The target is large ribosomal subunit protein bL9 from Candidatus Falkowbacteria.

Target sequence: MVSNQYMKVVILKNDSKLGMVGDIKNVSDGYAINFLFPQKLAAAATPVNIAIAAKLNKERAEKKGKPAAMAHSLSQKLAGQILNFKEKADQSGTFFASVTKERIASELKKKGIVVKSKKIKLSSPIKQAGSFDVPVAVSSGQVITIKVVAVND

Starting minibinder: SEADRAIFMDALTIFILLLAPIFRRNDIDDDELDKVIDKAIALDSLDEIEELAEEVLEEFPDLDDEDKEELRRFIRGVRRLARRVRRRRRRR

Co-folded model of the target and the binder:
Amino acid sequence: MVSNQYMKVVILKNDSKLGMVGDIKNVSDGYAINFLFPQKLAAAATPVNIAIAAKLNKERAEKKGKPAAMAHSLSQKLAGQILNFKEKADQSGTFFASVTKERIASELKKKGIVVKSKKIKLSSPIKQAGSFDVPVAVSSGQVITIKVVAVND
Amino acid sequence: SEADRAIFMDALTIFILLLAPIFRRNDIDDDELDKVIDKAIALDSLDEIEELAEEVLEEFPDLDDEDKEELRRFIRGVRRLARRVRRRRRRR
């Protein structure tokens, strides 16, 4: 039977027509060889590529509903949050223990708000007294700003 | 050669398929992944793949330690592969 004019490919670039990175698609041989492979939009579905793609697709399926629901709840909990830090400082006003994003995450956790420290957009640790607006990423493209108030103890 | 191009395409494919789950586990937007993939598909050599992978480590310093190490292992593997390809091309 000469009917196998299709092959499986793994998508390498998100595209509205082709799908997402890691998707396995059955496409015509000519389309793959003359269009997809030369432009590096897909690769042949080797056992290694299939295994990696399967892991990616499983991770997508497990988190599809959770990130959206978590982001909504997290936004509500973060809105209007004010975190207070009392820190001892040296003679120049520099805190002995700086306020890091890890410490901010820990204080949020004490309030029942679980946020990974990498989602807290603090470019450098807070080492002096002040009021700081700290962005927190809660979903793709959504940021809630919290206030961090650090005072000299 | 075709053998060298196949080696390059395999490395590029593994890089992209490694990178996508790393970005997702670290909650990095698909837009950021698309930008890196656009750079990746424009590459023509194993050395360029290595450079882009190192750039990812620099641009995303907050990646989980396990994910950083996975990417570093990939970088070491590509570096060794690139040296092997260069030695095979070189004639005495």
């Amino acid at each position: 039977m000469v009917s196998n004019q299709y092959m499986k490919v793994v998508i390498l670039k998100n595209d509205s027509k082709l799908g997402m990175v890691g998707d396995i698609k059955n496409v015509s041989d000519g389309y793959a060889i003359n269009f997809l492979f030369p432009q590096k939009l897909a690769a042949a579905a080797t056992p290694v590529n299939i295994a990696i793609a399967a892991k990616l697709n499983k991770e997508r399926a497990e988190k599809k509903g959770k990130p959206a629901a978590m982001a909504h709840s997290l936004s509500q909990k973060l809105a209007g949050q004010i975190l207070n830090f009392k820190e001892k400082a040296d003679q120049s006003g520099t805190f002995f223990a700086s306020v890091t994003k890890e410490r901010i995450a820990s204080e949020l956790k004490k309030k029942g708000i679980v946020v990974k420290s990498k989602k807290i957009k603090l470019s450098s640790p807070i080492k002096q007294a002040g009021s700081f607006d700290v962005p927190v990423a809660v979903s793709s493209g959504q940021v809630i700003t919290i206030k961090v108030v650090a005072v000299n103890d | 050669s075709e053998a060298d191009r196949a080696i390059f395409m395999d490395a590029l494919t593994i890089f992209i398929l490694l990178l996508a789950p790393i970005f997702r586990r670290n909650d990095i937007d698909d837009d950021e992944l698309d930008k890196v993939i656009d750079k990746a598909i424009a590459l023509d050599s194993l050395d360029e793949i290595e450079e882009l992978a190192e750039e990812v480590l620099e641009e995303f310093p907050d990646l989980d330690d396990e994910d950083k190490e996975e990417l570093r292992r990939f970088i070491r593997g590509v570096r060794r592969l690139a040296r092997r390809v260069r030695r095979r091309r070189r004639r005495r």

Every structure and outcome here is a computed prediction, with no binding measurements behind it.

## Variant 1

The predicted verdict on isoleucine 16 to glutamate with proline 21 to lysine is greatly reduced binding. Both sit in the binder's first helix, where Ile16 packs against target Leu12 and Pro21 against target Leu56. The variant finds no reliable pose. Putting charges against two leucines plausibly carries a desolvation cost, though we cannot divide the blame.

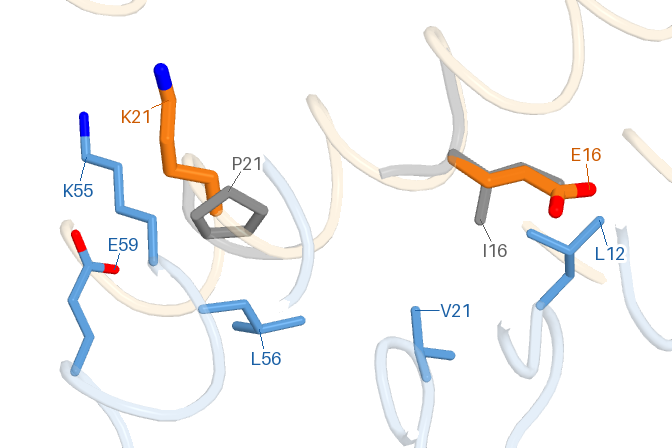
Glu16 and Lys21 overlaid on the earlier pose near target Leu12 and Leu56, with old side chains gray, new ones orange and target residues blue. These views use one predicted model apiece and draw its polar contacts as dashes; the text follows the consensus of the predictions, so the two can differ.

## Variant 2

Against the incumbent, still the starting design, arginine 5 to glutamine with phenylalanine 8 to methionine ties on predicted affinity. Both original first-helix residues only graze target Lys40. Met8 does likewise and Gln5 makes no lasting contact, so little seems to be at stake here. We keep neither mutation.

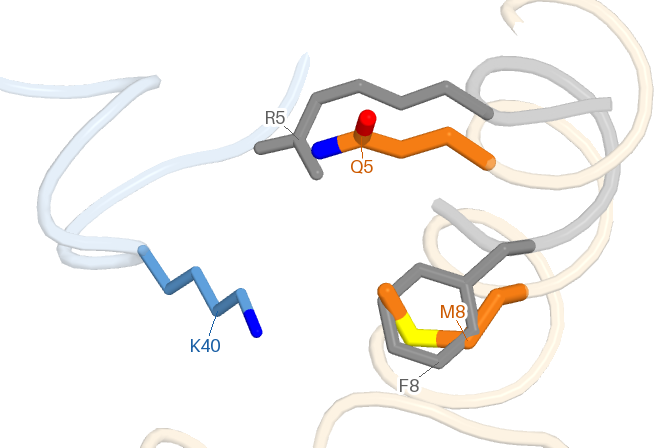
Arginine 5 to glutamine and phenylalanine 8 to methionine, with target Lys40.

## Variant 3

In terms of modelled binding, arginine 24 to isoleucine with isoleucine 41 to asparagine is neither a gain nor a loss. Ile24 removes a like-charge pairing with target Arg60 and packs against Arg60 and Lys63. In the second helix, Asn41 keeps isoleucine's packing and backbone hydrogen bond to target Lys40. Relieving the repulsion brings no evident benefit, and the incumbent stays.

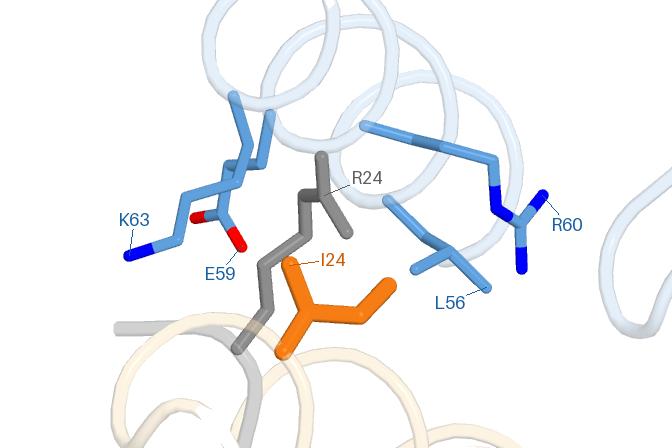
Arginine 24 to isoleucine, near target Arg60 and Lys63.

## Variant 4

With threonine 13 to tryptophan and leucine 43 to glutamine, the variant is predicted to bind more weakly than the incumbent. Thr13 rests on target Ala43, while the binder's Leu43, in a loop, makes a backbone hydrogen bond to target Lys40. No dependable pose emerges. Glutamine could offer the same backbone, so I suspect the bulky indole, although the pair does not prove it.

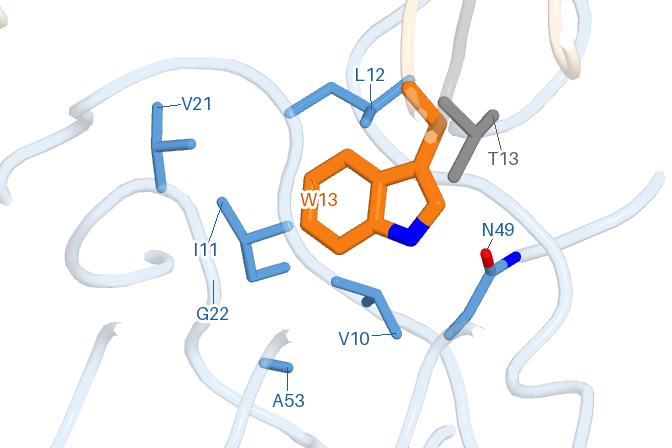
Threonine 13 to tryptophan, among target Val10, Leu12, Val21 and Asn49.

## Variant 5

For aspartate 27 to proline with aspartate 30 to glutamine, the computed verdict is unchanged binding. Loop residue Asp27 forms salt bridges with target Lys116 and Lys119; proline has no stable contact, and the pose shifts. Position 30 brushes target Asn14 either way. Those bridges appear dispensable, but the incumbent stays.

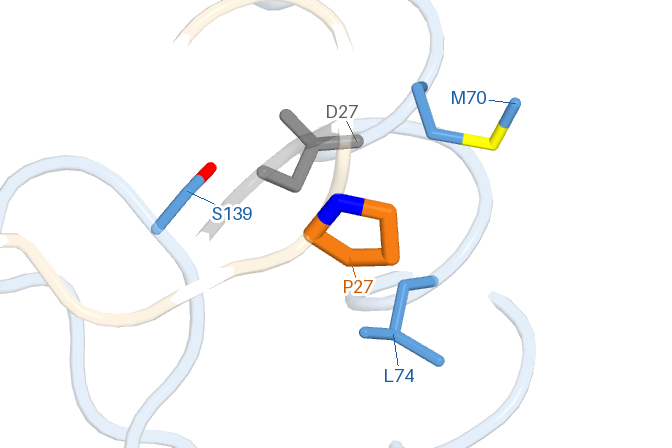
Aspartate 27 to proline, with the old binder overlaid on the new pose near target Met70, Leu74 and Ser139.

## Variant 6

Against the incumbent, isoleucine 37 to methionine with isoleucine 41 to glutamate loses on predicted affinity. The two isoleucines pack from the second helix against target Lys13 and Lys40, respectively. Glutamate might seem a natural partner for lysines, yet the variant has no trustworthy pose, leaving no contacts to explain the loss.

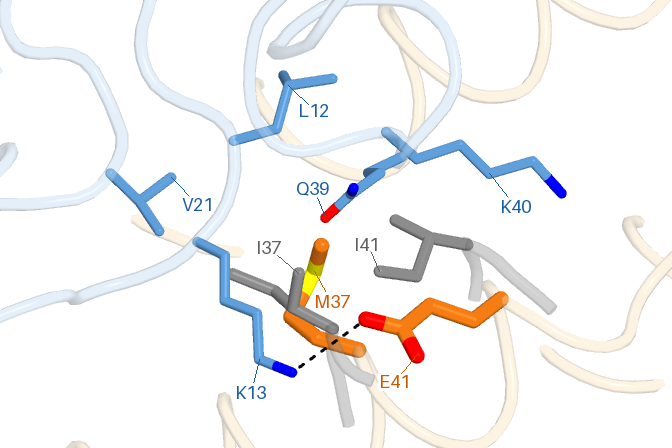
Isoleucine 37 to methionine and isoleucine 41 to glutamate, near target Lys13 and Lys40.

## Variant 7

In terms of predicted binding, arginine 24 to proline with isoleucine 41 to arginine is a large improvement. Pro24 gives up the contact with target Arg60. Arg41 retains the old contacts with target Lys40, adds packing on Lys13, and hydrogen-bonds to the backbone of Gln39 and Lys40. Guanidinium is an excellent donor to carbonyls, which may outweigh the like charge of Lys13, though Pro24 could also contribute. Both mutations enter the new incumbent.

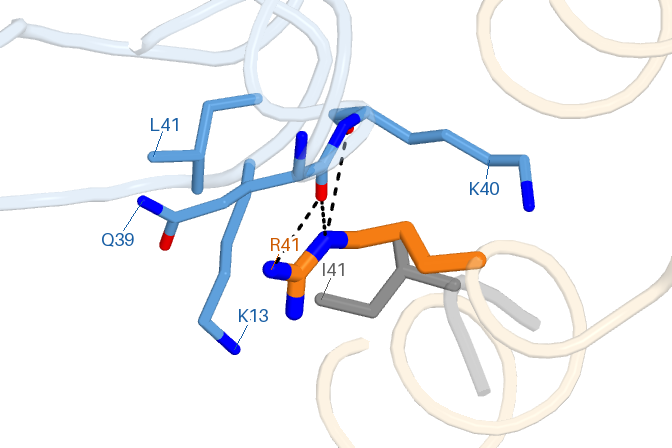
Isoleucine 41 to arginine, with target Lys13, Gln39 and Lys40.

## Variant 8

Combine isoleucine 16 to phenylalanine with arginine 41 to tyrosine, and the variant is expected to bind far more weakly. It has no credible pose. Phenylalanine may crowd target Leu12, where Ile16 fits, and tyrosine cannot reproduce arginine's several hydrogen bonds to the target backbone. Either could be responsible.

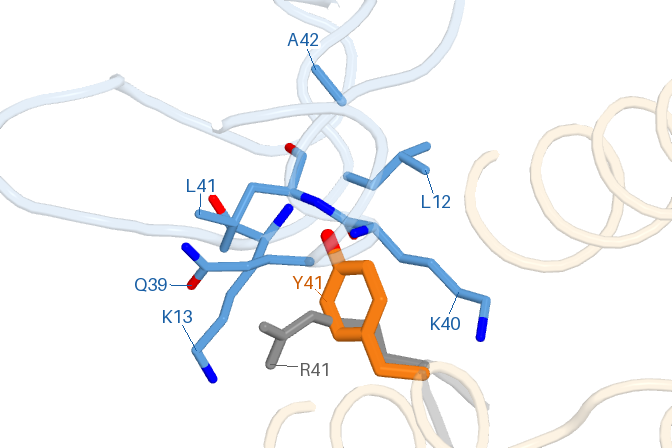
Arginine 41 to tyrosine, overlaid on the earlier pose near target Lys13, Gln39 and Lys40.

## Variant 9

The modelled verdict on methionine 9 to aspartate with isoleucine 37 to valine is reduced binding. Val37 still packs on target Lys13. In the first helix, Asp9 trades methionine's packing on target Lys40 for a salt bridge, while the backbones of binder Arg41 and Leu43 lose their hydrogen bonds to that lysine. The new bridge looks a poor exchange for the existing grip.

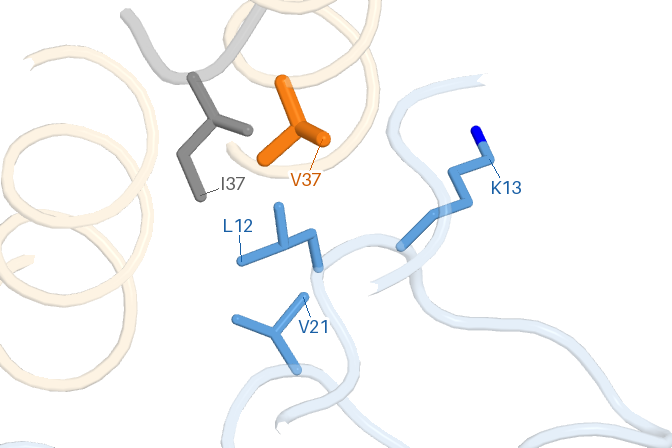
Isoleucine 37 to valine, near target Leu12, Lys13 and Val21.

## Variant 10

Against the incumbent, phenylalanine 8 to leucine with arginine 41 to histidine loses heavily on predicted affinity. Leu8 drops a marginal contact with target Lys40. His41 still hydrogen-bonds to Lys40 but reaches neither target Gln39 nor Lys13, and binder Ala20 comes away from target Leu56. Since position 8 tolerated methionine, the shorter side chain at 41 is the likelier cause.

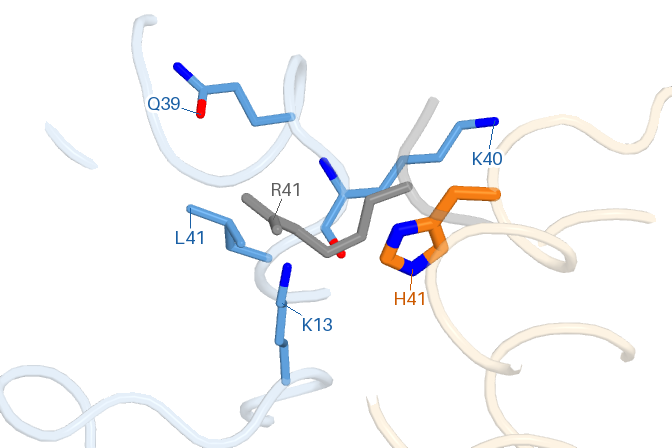
Arginine 41 to histidine, with target Lys13, Gln39 and Lys40.

## Variant 11

For computed binding, leucine 17 to tyrosine with alanine 20 to histidine is a long step backward. In the incumbent's first helix, Leu17 packs on target Val10 and Ile52, and Ala20 on Val21 and Leu56. The variant docks differently, with Tyr17 against target Leu12 and Lys40 and His20 lacking a steady partner. The original hydrophobic patch probably cannot accommodate both rings.

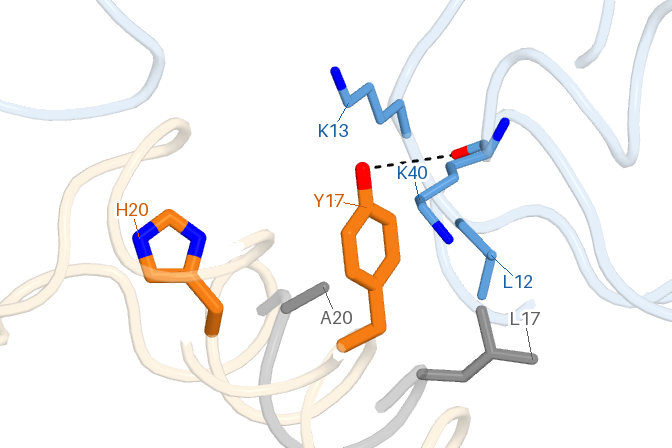
Leucine 17 to tyrosine and alanine 20 to histidine, with the old binder overlaid on the new pose near target Leu12, Lys13 and Lys40.

## Variant 12

With proline 21 to arginine and isoleucine 28 to valine, the variant is predicted to bind tighter. Arg21 keeps the packing on target Leu56, extends it to Lys55 despite their like charges, and forms a salt bridge with Glu59. Binder Pro24 also gains a backbone hydrogen bond to target Lys63. Loop position 28 has no steady contact either way, so Arg21 is the probable source. Both mutations carry forward.

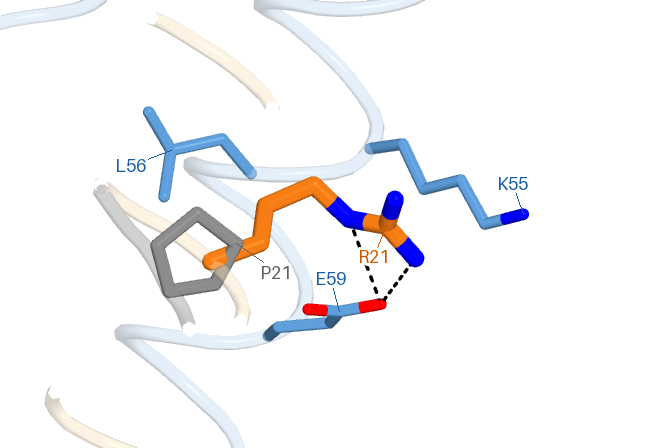
Proline 21 to arginine, with target Lys55, Leu56 and Glu59.

## Variant 13

The predicted verdict on isoleucine 16 to methionine with arginine 41 to glutamate is sharply reduced binding, with no convincing pose. Methionine replaces a branched side chain against target Leu12 with a flexible one. Glutamate cannot donate arginine's hydrogen bonds to target Gln39 and Lys40, and may repel their carbonyls. Either change could matter.

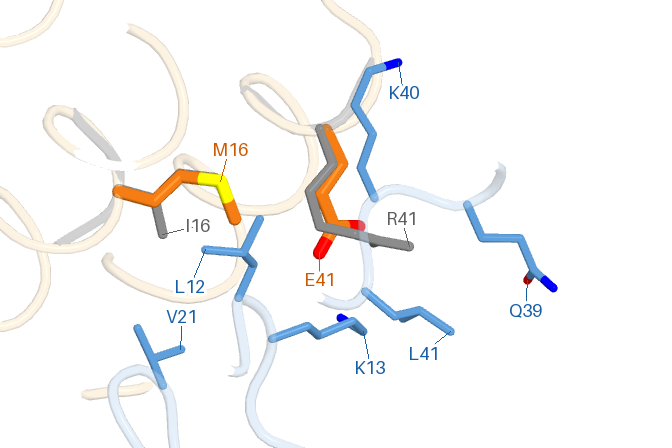
Isoleucine 16 to methionine and arginine 41 to glutamate, overlaid on the earlier pose near target Leu12, Gln39 and Lys40.

## Variant 14

Against the incumbent, aspartate 10 to glutamate with alanine 20 to serine wins on predicted affinity. Asp10, in the first helix, hardly reaches target Thr46 and Asn49; with one more methylene, Glu10 hydrogen-bonds to both. Ser20 keeps target Leu56 but loses Val21, and binder Leu17 gains packing on target Ala53. Glutamate's reach is the natural explanation, though it is not tested alone. The incumbent takes both mutations.

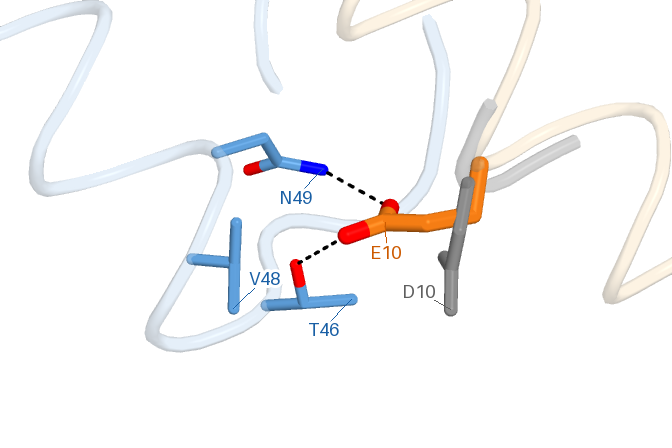
Aspartate 10 to glutamate, with target Thr46, Val48 and Asn49.

## Variant 15

In modelled binding, arginine 21 to methionine with aspartate 27 to serine comes out level. Met21 packs along target Lys55, Leu56 and Glu59 without arginine's salt bridge, and Ser27 loses the bridge to target Lys119. This suggests that packing matters more than charge at 21, and again that Asp27 contributes little. The incumbent stays.

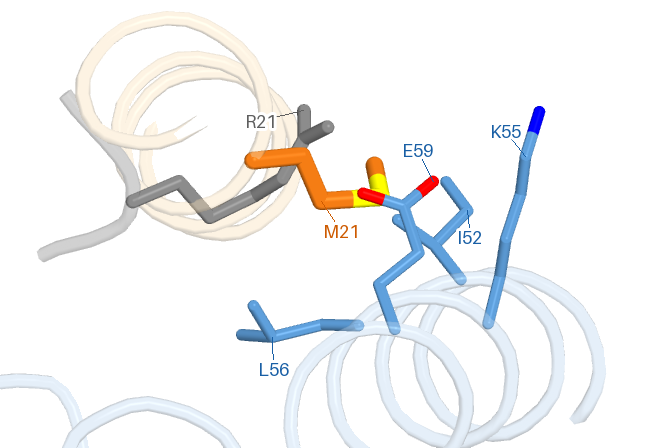
Arginine 21 to methionine, with target Lys55, Leu56 and Glu59.

## Variant 16

Given threonine 13 to alanine and isoleucine 37 to valine, variant and incumbent are predicted to bind about equally. Thr13 now contacts target Leu12, Ala43 and Asn49, while alanine keeps only Leu12, apparently at little cost. Position 37 merely skims the target before and after. Valine's tolerance here points toward Asp9 as the trouble in variant 9. Neither mutation is kept.

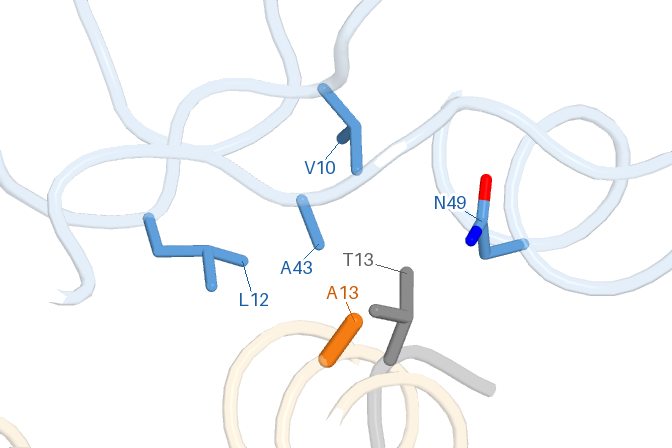
Threonine 13 to alanine, with target Leu12, Ala43 and Asn49.

## Variant 17

For arginine 25 to serine with arginine 41 to isoleucine, the computed verdict is reduced binding. Ser25, late in the first helix, loses a salt bridge to target Glu59. Ile41 still packs on target Lys13 and Lys40 and keeps its own backbone hydrogen bond, but lacks arginine's bonds to the backbone of Gln39 and Lys40. Both losses may count.

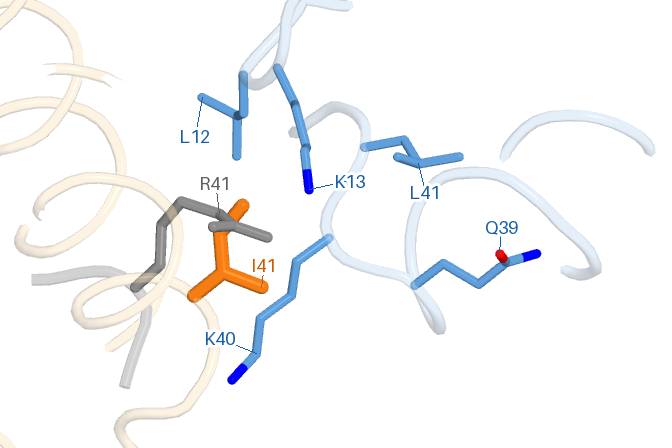
Arginine 41 to isoleucine, with target Lys13, Gln39 and Lys40.

## Variant 18

Against the incumbent, leucine 17 to tryptophan with arginine 41 to glycine loses badly on predicted affinity, and no pose is well supported. Leu17 nestles among target Val10, Asn49, Ile52 and Ala53, where an indole probably cannot fit. Glycine removes all the side-chain contacts at 41 and may also loosen the second helix.

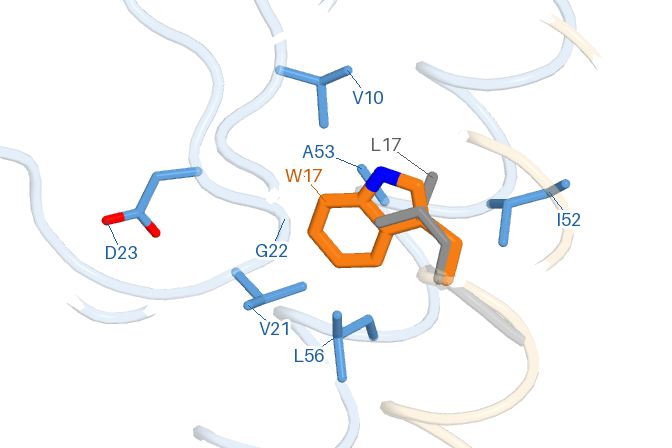
Leucine 17 to tryptophan, overlaid on the earlier pose near target Val10, Ile52 and Ala53.

## What this target wants

The best design is variant 14, predicted to bind far better than the start, with a confidently modelled interface. It carries Glu10, Ser20, Arg21, Pro24, Val28 and Arg41.

Final sequence: SEADRAIFMEALTIFILLLSRIFPRNDVDDDELDKVIDKARALDSLDEIEELAEEVLEEFPDLDDEDKEELRRFIRGVRRLARRVRRRRRRR

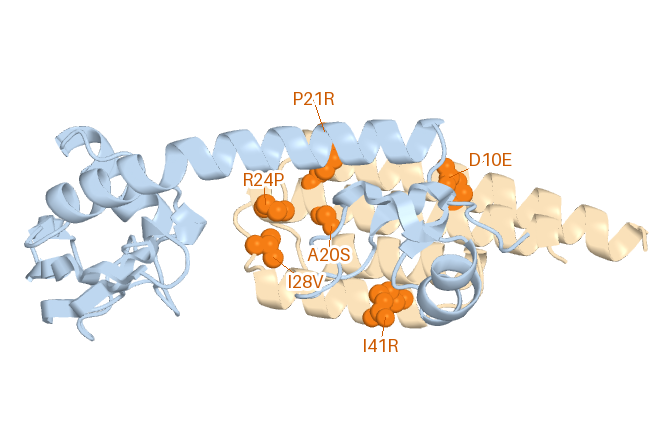
The final complex, with the target pale blue, the binder pale orange and the changed side chains as orange spheres.

Because mutations come in pairs, preferences at single positions remain inferences. The predictions favor a first helix with aliphatic Ile16 and Leu17 against target Leu12, Val10 and Ile52, and small residues at 13 and 20. They favor glutamate at 10 to reach target Thr46 and Asn49, and a long side chain at 21, arginine or methionine, along target Lys55 and Leu56, with binder Arg25 pairing with target Glu59.

They also favor a close hold on target Lys40, through binder Met9, Leu43 and Asp44 and especially Arg41, which bonds to the target backbone. Every variant replacing Arg41 is predicted to bind more weakly, as is every variant changing Ile16. Binder positions 5, 8, 27 and 30 look more permissive. The predictions argue against aromatic rings at 13, 16, 17 and 20, and against acids at 9 or 41, however inviting the neighboring lysines appear.